The target is a 3D domain-containing protein from an unclassified Paenibacillus.

Target sequence: MAAKKSEWRTYLATAYTARCTGCTGVTKSGIDVRHTQFDENGRRIVAVDPRVIPLGTALEIRLADGTVIEAVAEDIGGSIKGARIDVLHATKKQADKFGKQDVEVRVSGS

Starting nanobody, numbered sequentially: QVQLQESGGGLVQAGGSLRLSCAASGSLDDVDVAGWYRQAPGKQREFVAISIDGRLDYAGSVKGRFTISRDNAKNTVYLQMNSLEPEDTAVYYCNVQIGYFQYWGQGTQVTVSA

Here is the predicted structure of the unmutated complex.
């Protein structure tokens, strides 16, 4: 899918934590998120609709304050469909601070 | 931005103890996650210990022997390693997360002899 690069598109972003009661805490791609929110390249893990953003895709997420987060589509969720992403955080407090917000997303160009 | 420097590694006999330190170049007051990882020659880097907003967790192989802690007044994260075994031989790395970013130290070698 990552056909067009460098074009920002608006997504609704929410936040989640590794909610793992007695489970492994491993993403669909095999990353153990109980102890990290990043892949081996330092990209923050996000859940996506894989029909919109294929798993494995490197992304940039631009917040309203101009902060750009390097991310990777490595997870999915039942309610994460269309132009929506879910951004993995270490704690509930961090996730609540992130909240629900419109963000700009693009496939990483470099 | 934040630089981390590990120290306290070295050669120790099995059964011995070491305390690793990870000094940060800036304040740790905003650190959400601090952790220790290790990498033995020819192996992938593996999780050792983590502190997430005060909740502690450890790899099964080190649980009961290792303790992560920190001293915010000194901007330092610690790993107390007791009852060391030759299998603990590795380069040890500290990792911290501040906001949306993570930072790694350069590592300190720990060698445990029989």
């Amino acid at each position: 899918m990552a056909a067009k690069k460098s074009e920002w598109r608006t997504y609704l972003a929410t936040a989640y934590t590794a909610r793992c009661t007695g489970c492994t805490g491993v993403t669909k791609s095999g990353i153990d998120v109980r102890h990290t929110q990043f892949d081996e390249n330092g990209r923050r893990i996000v859940a996506v609709d894989p029909r919109v953003i294929p798993l494995g895709t490197a992304l940039e997420i631009r917040l309203a304050d101009g902060t750009v987060i390097e991310a990777v589509a490595e997870d999915i969720g039942g309610s994460i469909k269309g132009a929506r992403i879910d951004v993995l955080h270490a704690t509930k407090k961090q996730a609540d601070k992130f909240g629900k917000q419109d963000v700009e997303v693009r496939v990483s160009g470099s | 931005q934040v630089q981390l420097q590990e120290s306290g590694g070295g050669l120790v006999q099995a059964g011995g103890s070491l305390r690793l330190s990870c000094a940060a170049s800036g304040s740790l007051d905003d650190v959400d996650v601090a952790g220790w990882y290790r990498q033995a020659p020819g192996k992938q880097r593996e999780f050792v210990a983590i502190s997430i907003d005060g909740r502690l967790d450890y790899a099964g192989s080190v649980k009961g022997r290792f303790t992560i802690s920190r001293d915010n007044a000194k901007n330092t994260v610690y790993l107390q390693m007791n009852s060391l075994e030759p299998e603990d031989t590795a380069v040890y790395y500290c990792n911290v997360q501040i906001g949306y970013f993570q930072y790694w130290g350069q590592g300190t070698q720990v060698t445990v002899s029989a």

All structures and binding outcomes here are computed predictions, not measurements.

Round 1 makes I50N and D53Q in CDR2 and Y100I in CDR3. I50 rests against target H35 and D53 against target T91, while Y100 contacts target L63, I69 and F98 and hydrogen-bonds through its backbone to target R44. The calculation strongly disfavors the variant. It has no reliable pose, so the cause is unclear.

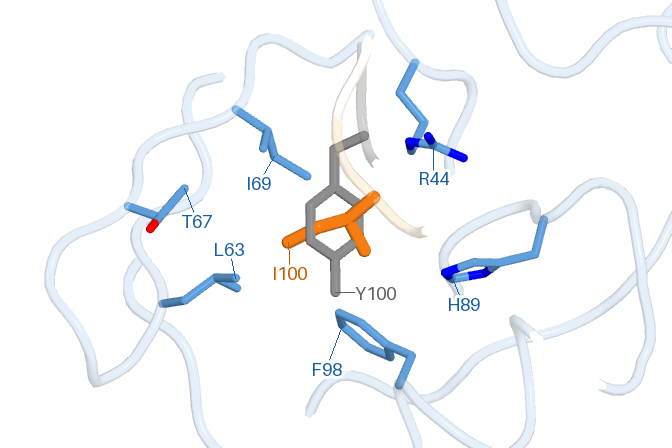
Y100I near target R44, I69 and F98, with the old side chain gray, the new one orange and target residues blue. Here and below, any dashes link polar atoms that lie close in one sampled model; the text follows the consensus of the predictions, so the two can differ.

Round 2 pairs I50N with F101M and Q102L in CDR3, where the old residues touch target H35, T67 and F38, respectively. This set is disfavored, with no dependable binding mode. Both variants so far put a polar amide against the target's H35 ring, a possible but untested cause.

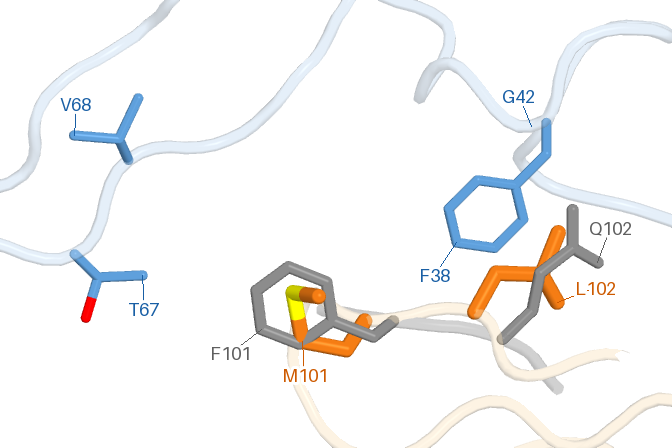
Q102L and F101M near target F38 and T67.

Round 3 introduces A34M in CDR1 and Q97E in CDR3. A34 has no steady target contact; Q97 hydrogen-bonds to target Q37 and lies against F38. The calculation favors the pair, which becomes the parent, the design that subsequent replacements build on. E97 keeps both contacts and M34 adds none, so contacts at these positions do not explain the gain. The new negative charge may suit nearby target R44.

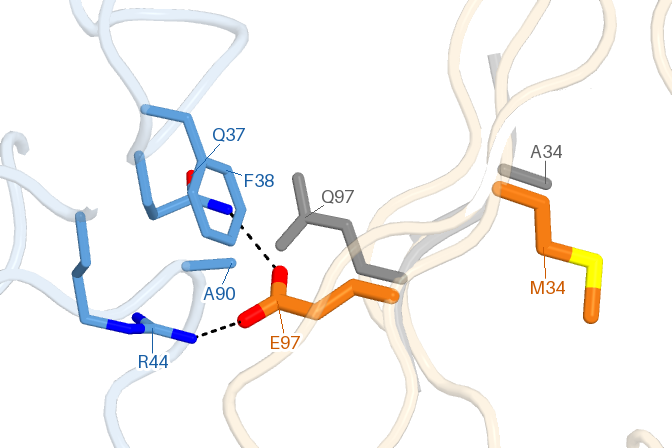
Q97E and A34M with target Q37, F38 and R44.

Round 4 tries R55D in CDR2 with E97M. R55 sits near the like-charged target R19, and E97 engages target Q37 and F38. The result is disfavored. D55 makes no lasting contact, while M97 still meets F38 but loses the Q37 hydrogen bond, which may outweigh any relief from repulsion.

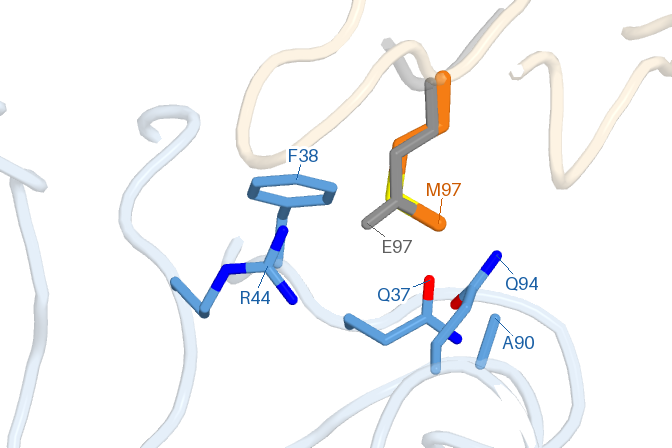
E97M beside target Q37 and F38.

Round 5 combines D32Q in CDR1 with E97W. In the parent, D32 forms a salt bridge with target K93, and E97 bonds to target Q37. The combination is strongly disfavored and cannot be placed with confidence. Losing two acids, or crowding position 97 with an indole, could be responsible.

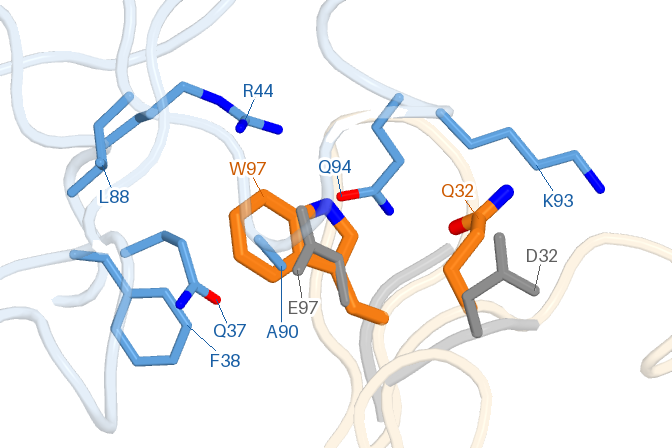
E97W and D32Q with target Q37, F38 and K93.

Round 6 makes D32N, F101Y and Q102L. D32 pairs with target K93, F101 grazes target F38, R44, T67 and V68, and Q102 leans on F38. The calculation strongly disfavors them. Y101 gains a hydrogen bond to the target's V68 backbone and L102 retains F38, but N32 has no steady partner. Binder E97 and Y100 also lose their bonds to target Q37 and R44, although Y100 now lies against R44. These polar losses probably outweigh the gains.

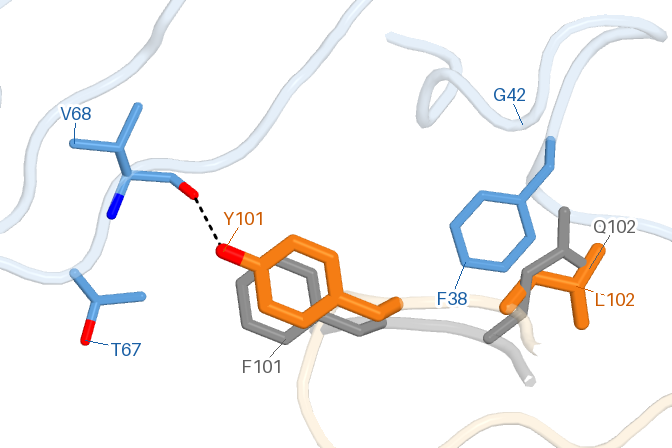
F101Y and Q102L near target F38 and V68.

Round 7 tests D53N and Y100L. D53 has a salt bridge to target K93, and Y100 contacts target R44, L63, I69 and F98. The calculation is essentially indifferent, and the parent stays. N53 only brushes target T91. L100 keeps the backbone bond to R44 and meets target I69, H89 and F98, while binder F101 gains I69. Neither that salt bridge nor an aromatic ring at 100 appears essential.

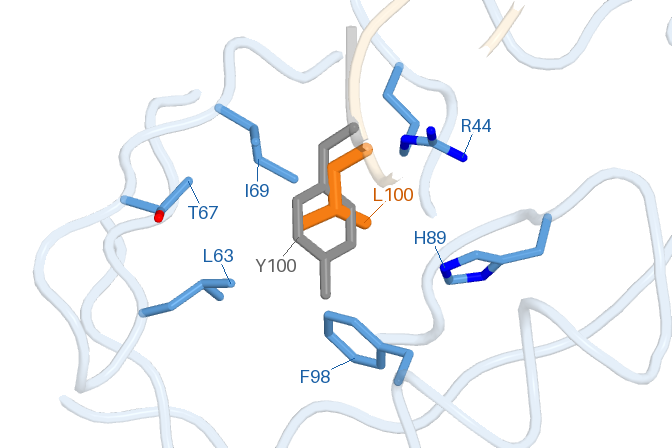
Y100L among target R44, I69, H89 and F98.

Round 8 brings I50M and D53P to CDR2, where I50 touches target H35 and D53 pairs with target K93. These replacements are disfavored. M50 still meets H35, but P53 has no steady contact and binder D57 loses its hydrogen bond to H35. Binder D32 and I52 pick up target Q94 and T91, respectively, suggesting a shifted fit, perhaps because proline constrains the loop.

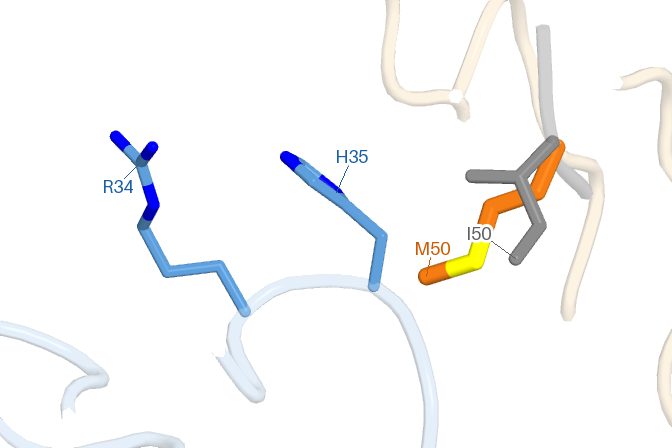
I50M next to target R34 and H35.

Round 9 changes CDR3 with E97Q, I98R and Q102R. E97 bonds to target Q37, both E97 and Q102 touch target F38, and I98 has no stable contact. The calculation disfavors the trio. Q97 preserves its contacts, R98 finds no partner, and R102 keeps F38 while adding a hydrogen bond to target T36. The cost may instead lie in making the loop much more positive near target R44.

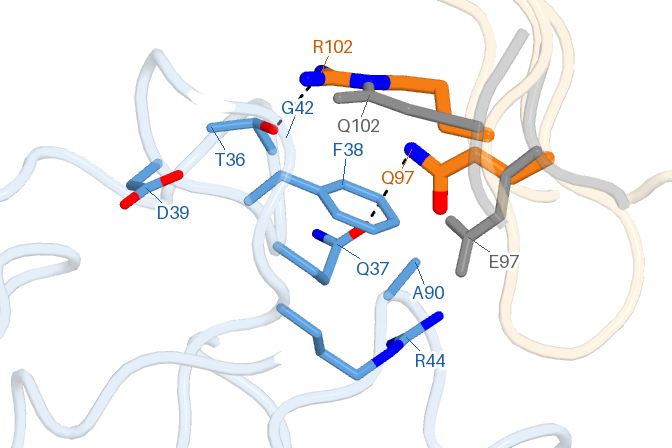
E97Q and Q102R with target T36, Q37 and F38.

Round 10 applies I50P, D53S and F101L. I50 contacts target H35, D53 pairs with target K93, and F101 skims the surface around target T67. This variant is strongly disfavored and yields no trustworthy pose. Proline at 50 may distort the strand leading into CDR2, though its effect is not isolated.

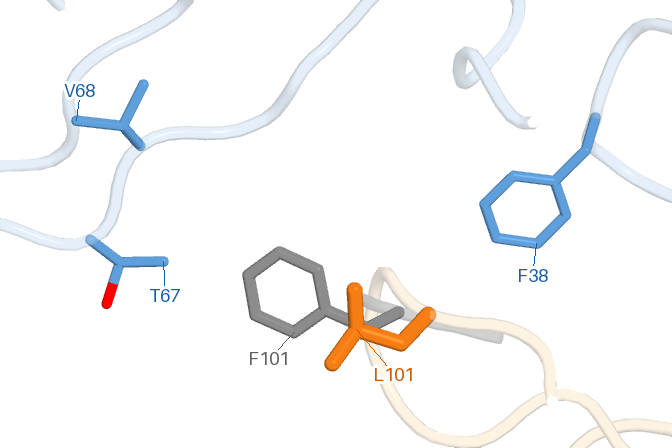
F101L near target F38, T67 and V68.

Round 11 makes I52E and D57L in CDR2. I52 lies against target A90, while D57 touches and hydrogen-bonds to target H35. The pair is neither favored nor disfavored, leaving the parent in place. E52 forms a salt bridge with target R19 and meets T91, whereas L57 only grazes target R34. Binder framework Y37 gains a bond to H35, and binder D32 settles against target Q94. Gains and losses seem to cancel.

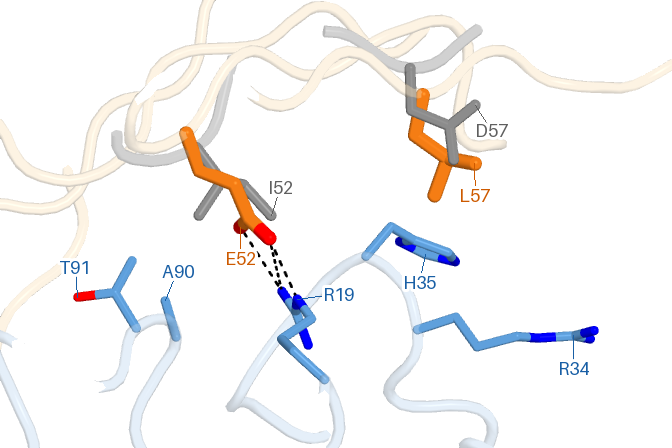
I52E and D57L with target R19, R34, H35 and T91.

Round 12 combines D53N, D57N and Y100S. The aspartates engage target K93 and H35, respectively, and Y100 covers the patch around target I69. The calculation strongly disfavors this set, finding no convincing pose. D53N was tolerated in round 7, so the trouble may be removing both acids or leaving too short a side chain at 100.

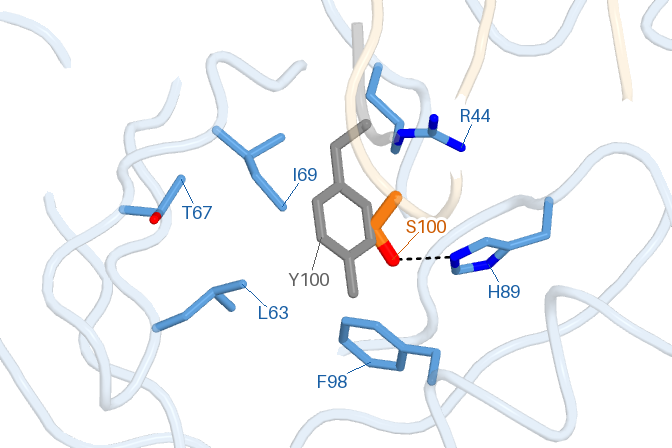
Y100S facing target R44, L63, I69 and F98.

Round 13 alters CDR3 with Y100N, F101S and Q102R. Y100 contacts target R44, L63, I69 and F98, F101 makes only glancing contacts, and Q102 rests on target F38. The set is favored and becomes the parent. N100 hydrogen-bonds to R44 and keeps I69, while S101 just brushes F38. R102 lies against F38 and bonds to target T36 and the D39 backbone. Binder E97 adds bonds to T36 and the target's Q37 backbone, although binder Y37 loses its bond to the H35 backbone. The richer polar network probably explains the gain, which belongs to the three replacements together.

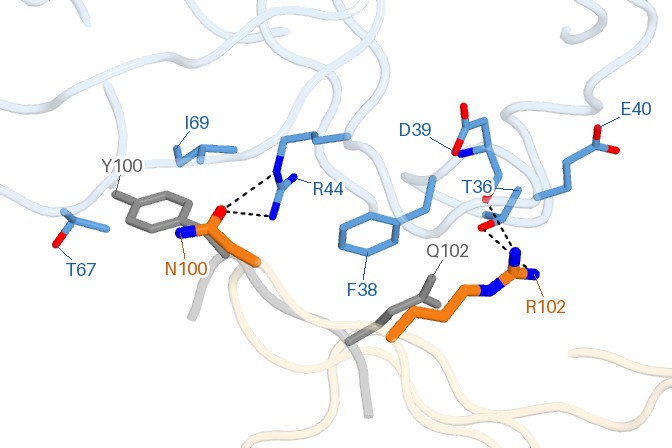
Y100N and Q102R with target T36, F38, D39, R44 and I69.

Round 14 tries G99F, N100G and R102F. The G99 backbone and N100 both bond to target R44, and R102 engages target T36, F38 and D39. These are strongly disfavored, with no credible pose. Phenylalanine and glycine offer no side-chain hydrogen bonds, and bulk at 99 may reshape the loop.

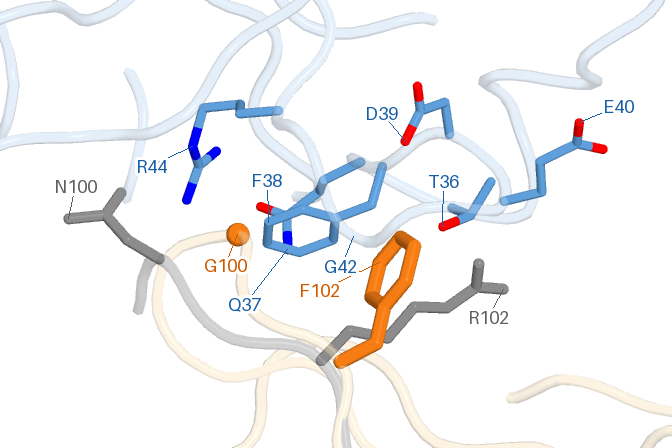
R102F and N100G, overlaid on the parent's pose, near target T36, F38, D39 and R44.

Round 15 introduces D32L and N100L. D32 now only skims target Q37, A90, T91 and Q94, while N100 contacts target R44 and I69. The calculation strongly disfavors the pair. L32 meets Q94, and L100 contacts target I69, H89 and F98 with a backbone bond to R44. However, binder E97 loses T36 and the Q37 backbone on the target. Since leucine at 100 was tolerated in round 7, the penalty may reflect this parent's disrupted network or the loss of the acid at 32.

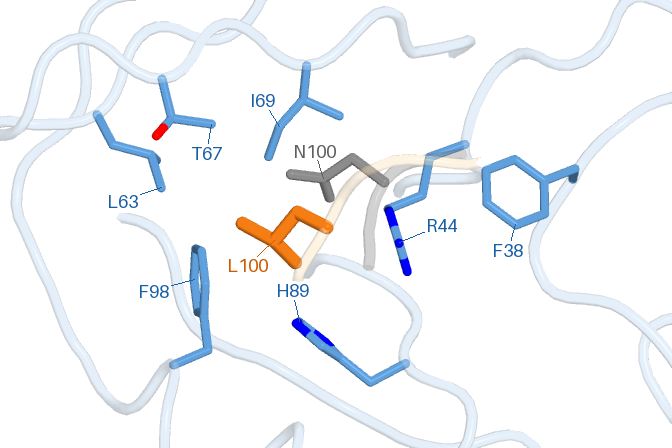
N100L among target R44, I69, H89 and F98.

Round 16 makes S101G and R102P. S101 lightly touches target F38, and R102 contacts target T36, F38 and D39. The variant is strongly disfavored and has no well-defined pose. Proline cannot donate arginine's hydrogen bonds, and both replacements could change the loop's shape.

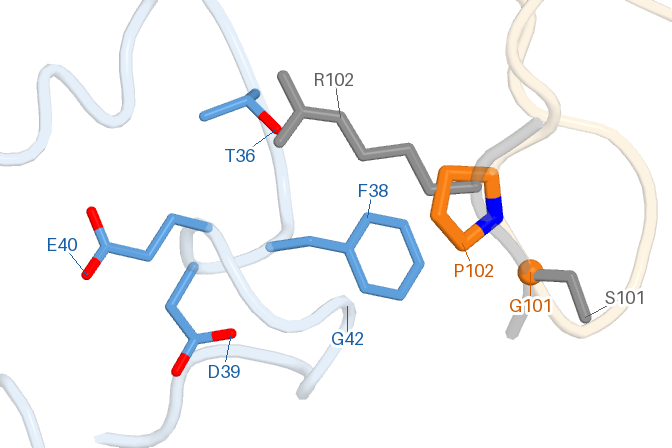
R102P and S101G, overlaid on the parent's pose, near target T36, F38 and D39.

The best design is the round 13 parent, carrying A34M, Q97E, Y100N, F101S and Q102R. The calculation strongly favors it over the start, with moderate confidence in the predicted interface.

Final sequence: QVQLQESGGGLVQAGGSLRLSCAASGSLDDVDVMGWYRQAPGKQREFVAISIDGRLDYAGSVKGRFTISRDNAKNTVYLQMNSLEPEDTAVYYCNVEIGNSRYWGQGTQVTVSA

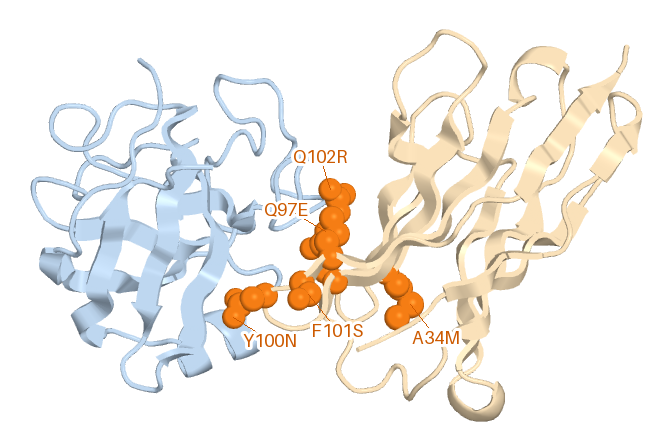
The final complex, with the target pale blue, the binder pale orange and side chains that differ from the start as orange spheres.

For this target, the predictions favor a polar CDR3 set against the loop from target T36 to D39 and the strand residue R44. That means glutamate at binder 97 to accept hydrogen bonds from target T36 and Q37, and arginine at 102 to donate them to T36 and the D39 backbone, with both side chains lying against F38. Glycine at 99 and asparagine at 100 engage target R44, and a small serine suffices at 101. Beside this patch, binder F47, I50 and D57 surround target H35 with two nonpolar side chains and a hydrogen-bonding acid, while binder I52 covers target A90.

The predictions argue against removing the acid at binder 32 or 97, placing proline at 50, 53 or 102, and trading CDR3's hydrogen bonds for hydrophobic contact. Each warning rests on replacements made in combination, so no single position is proven responsible.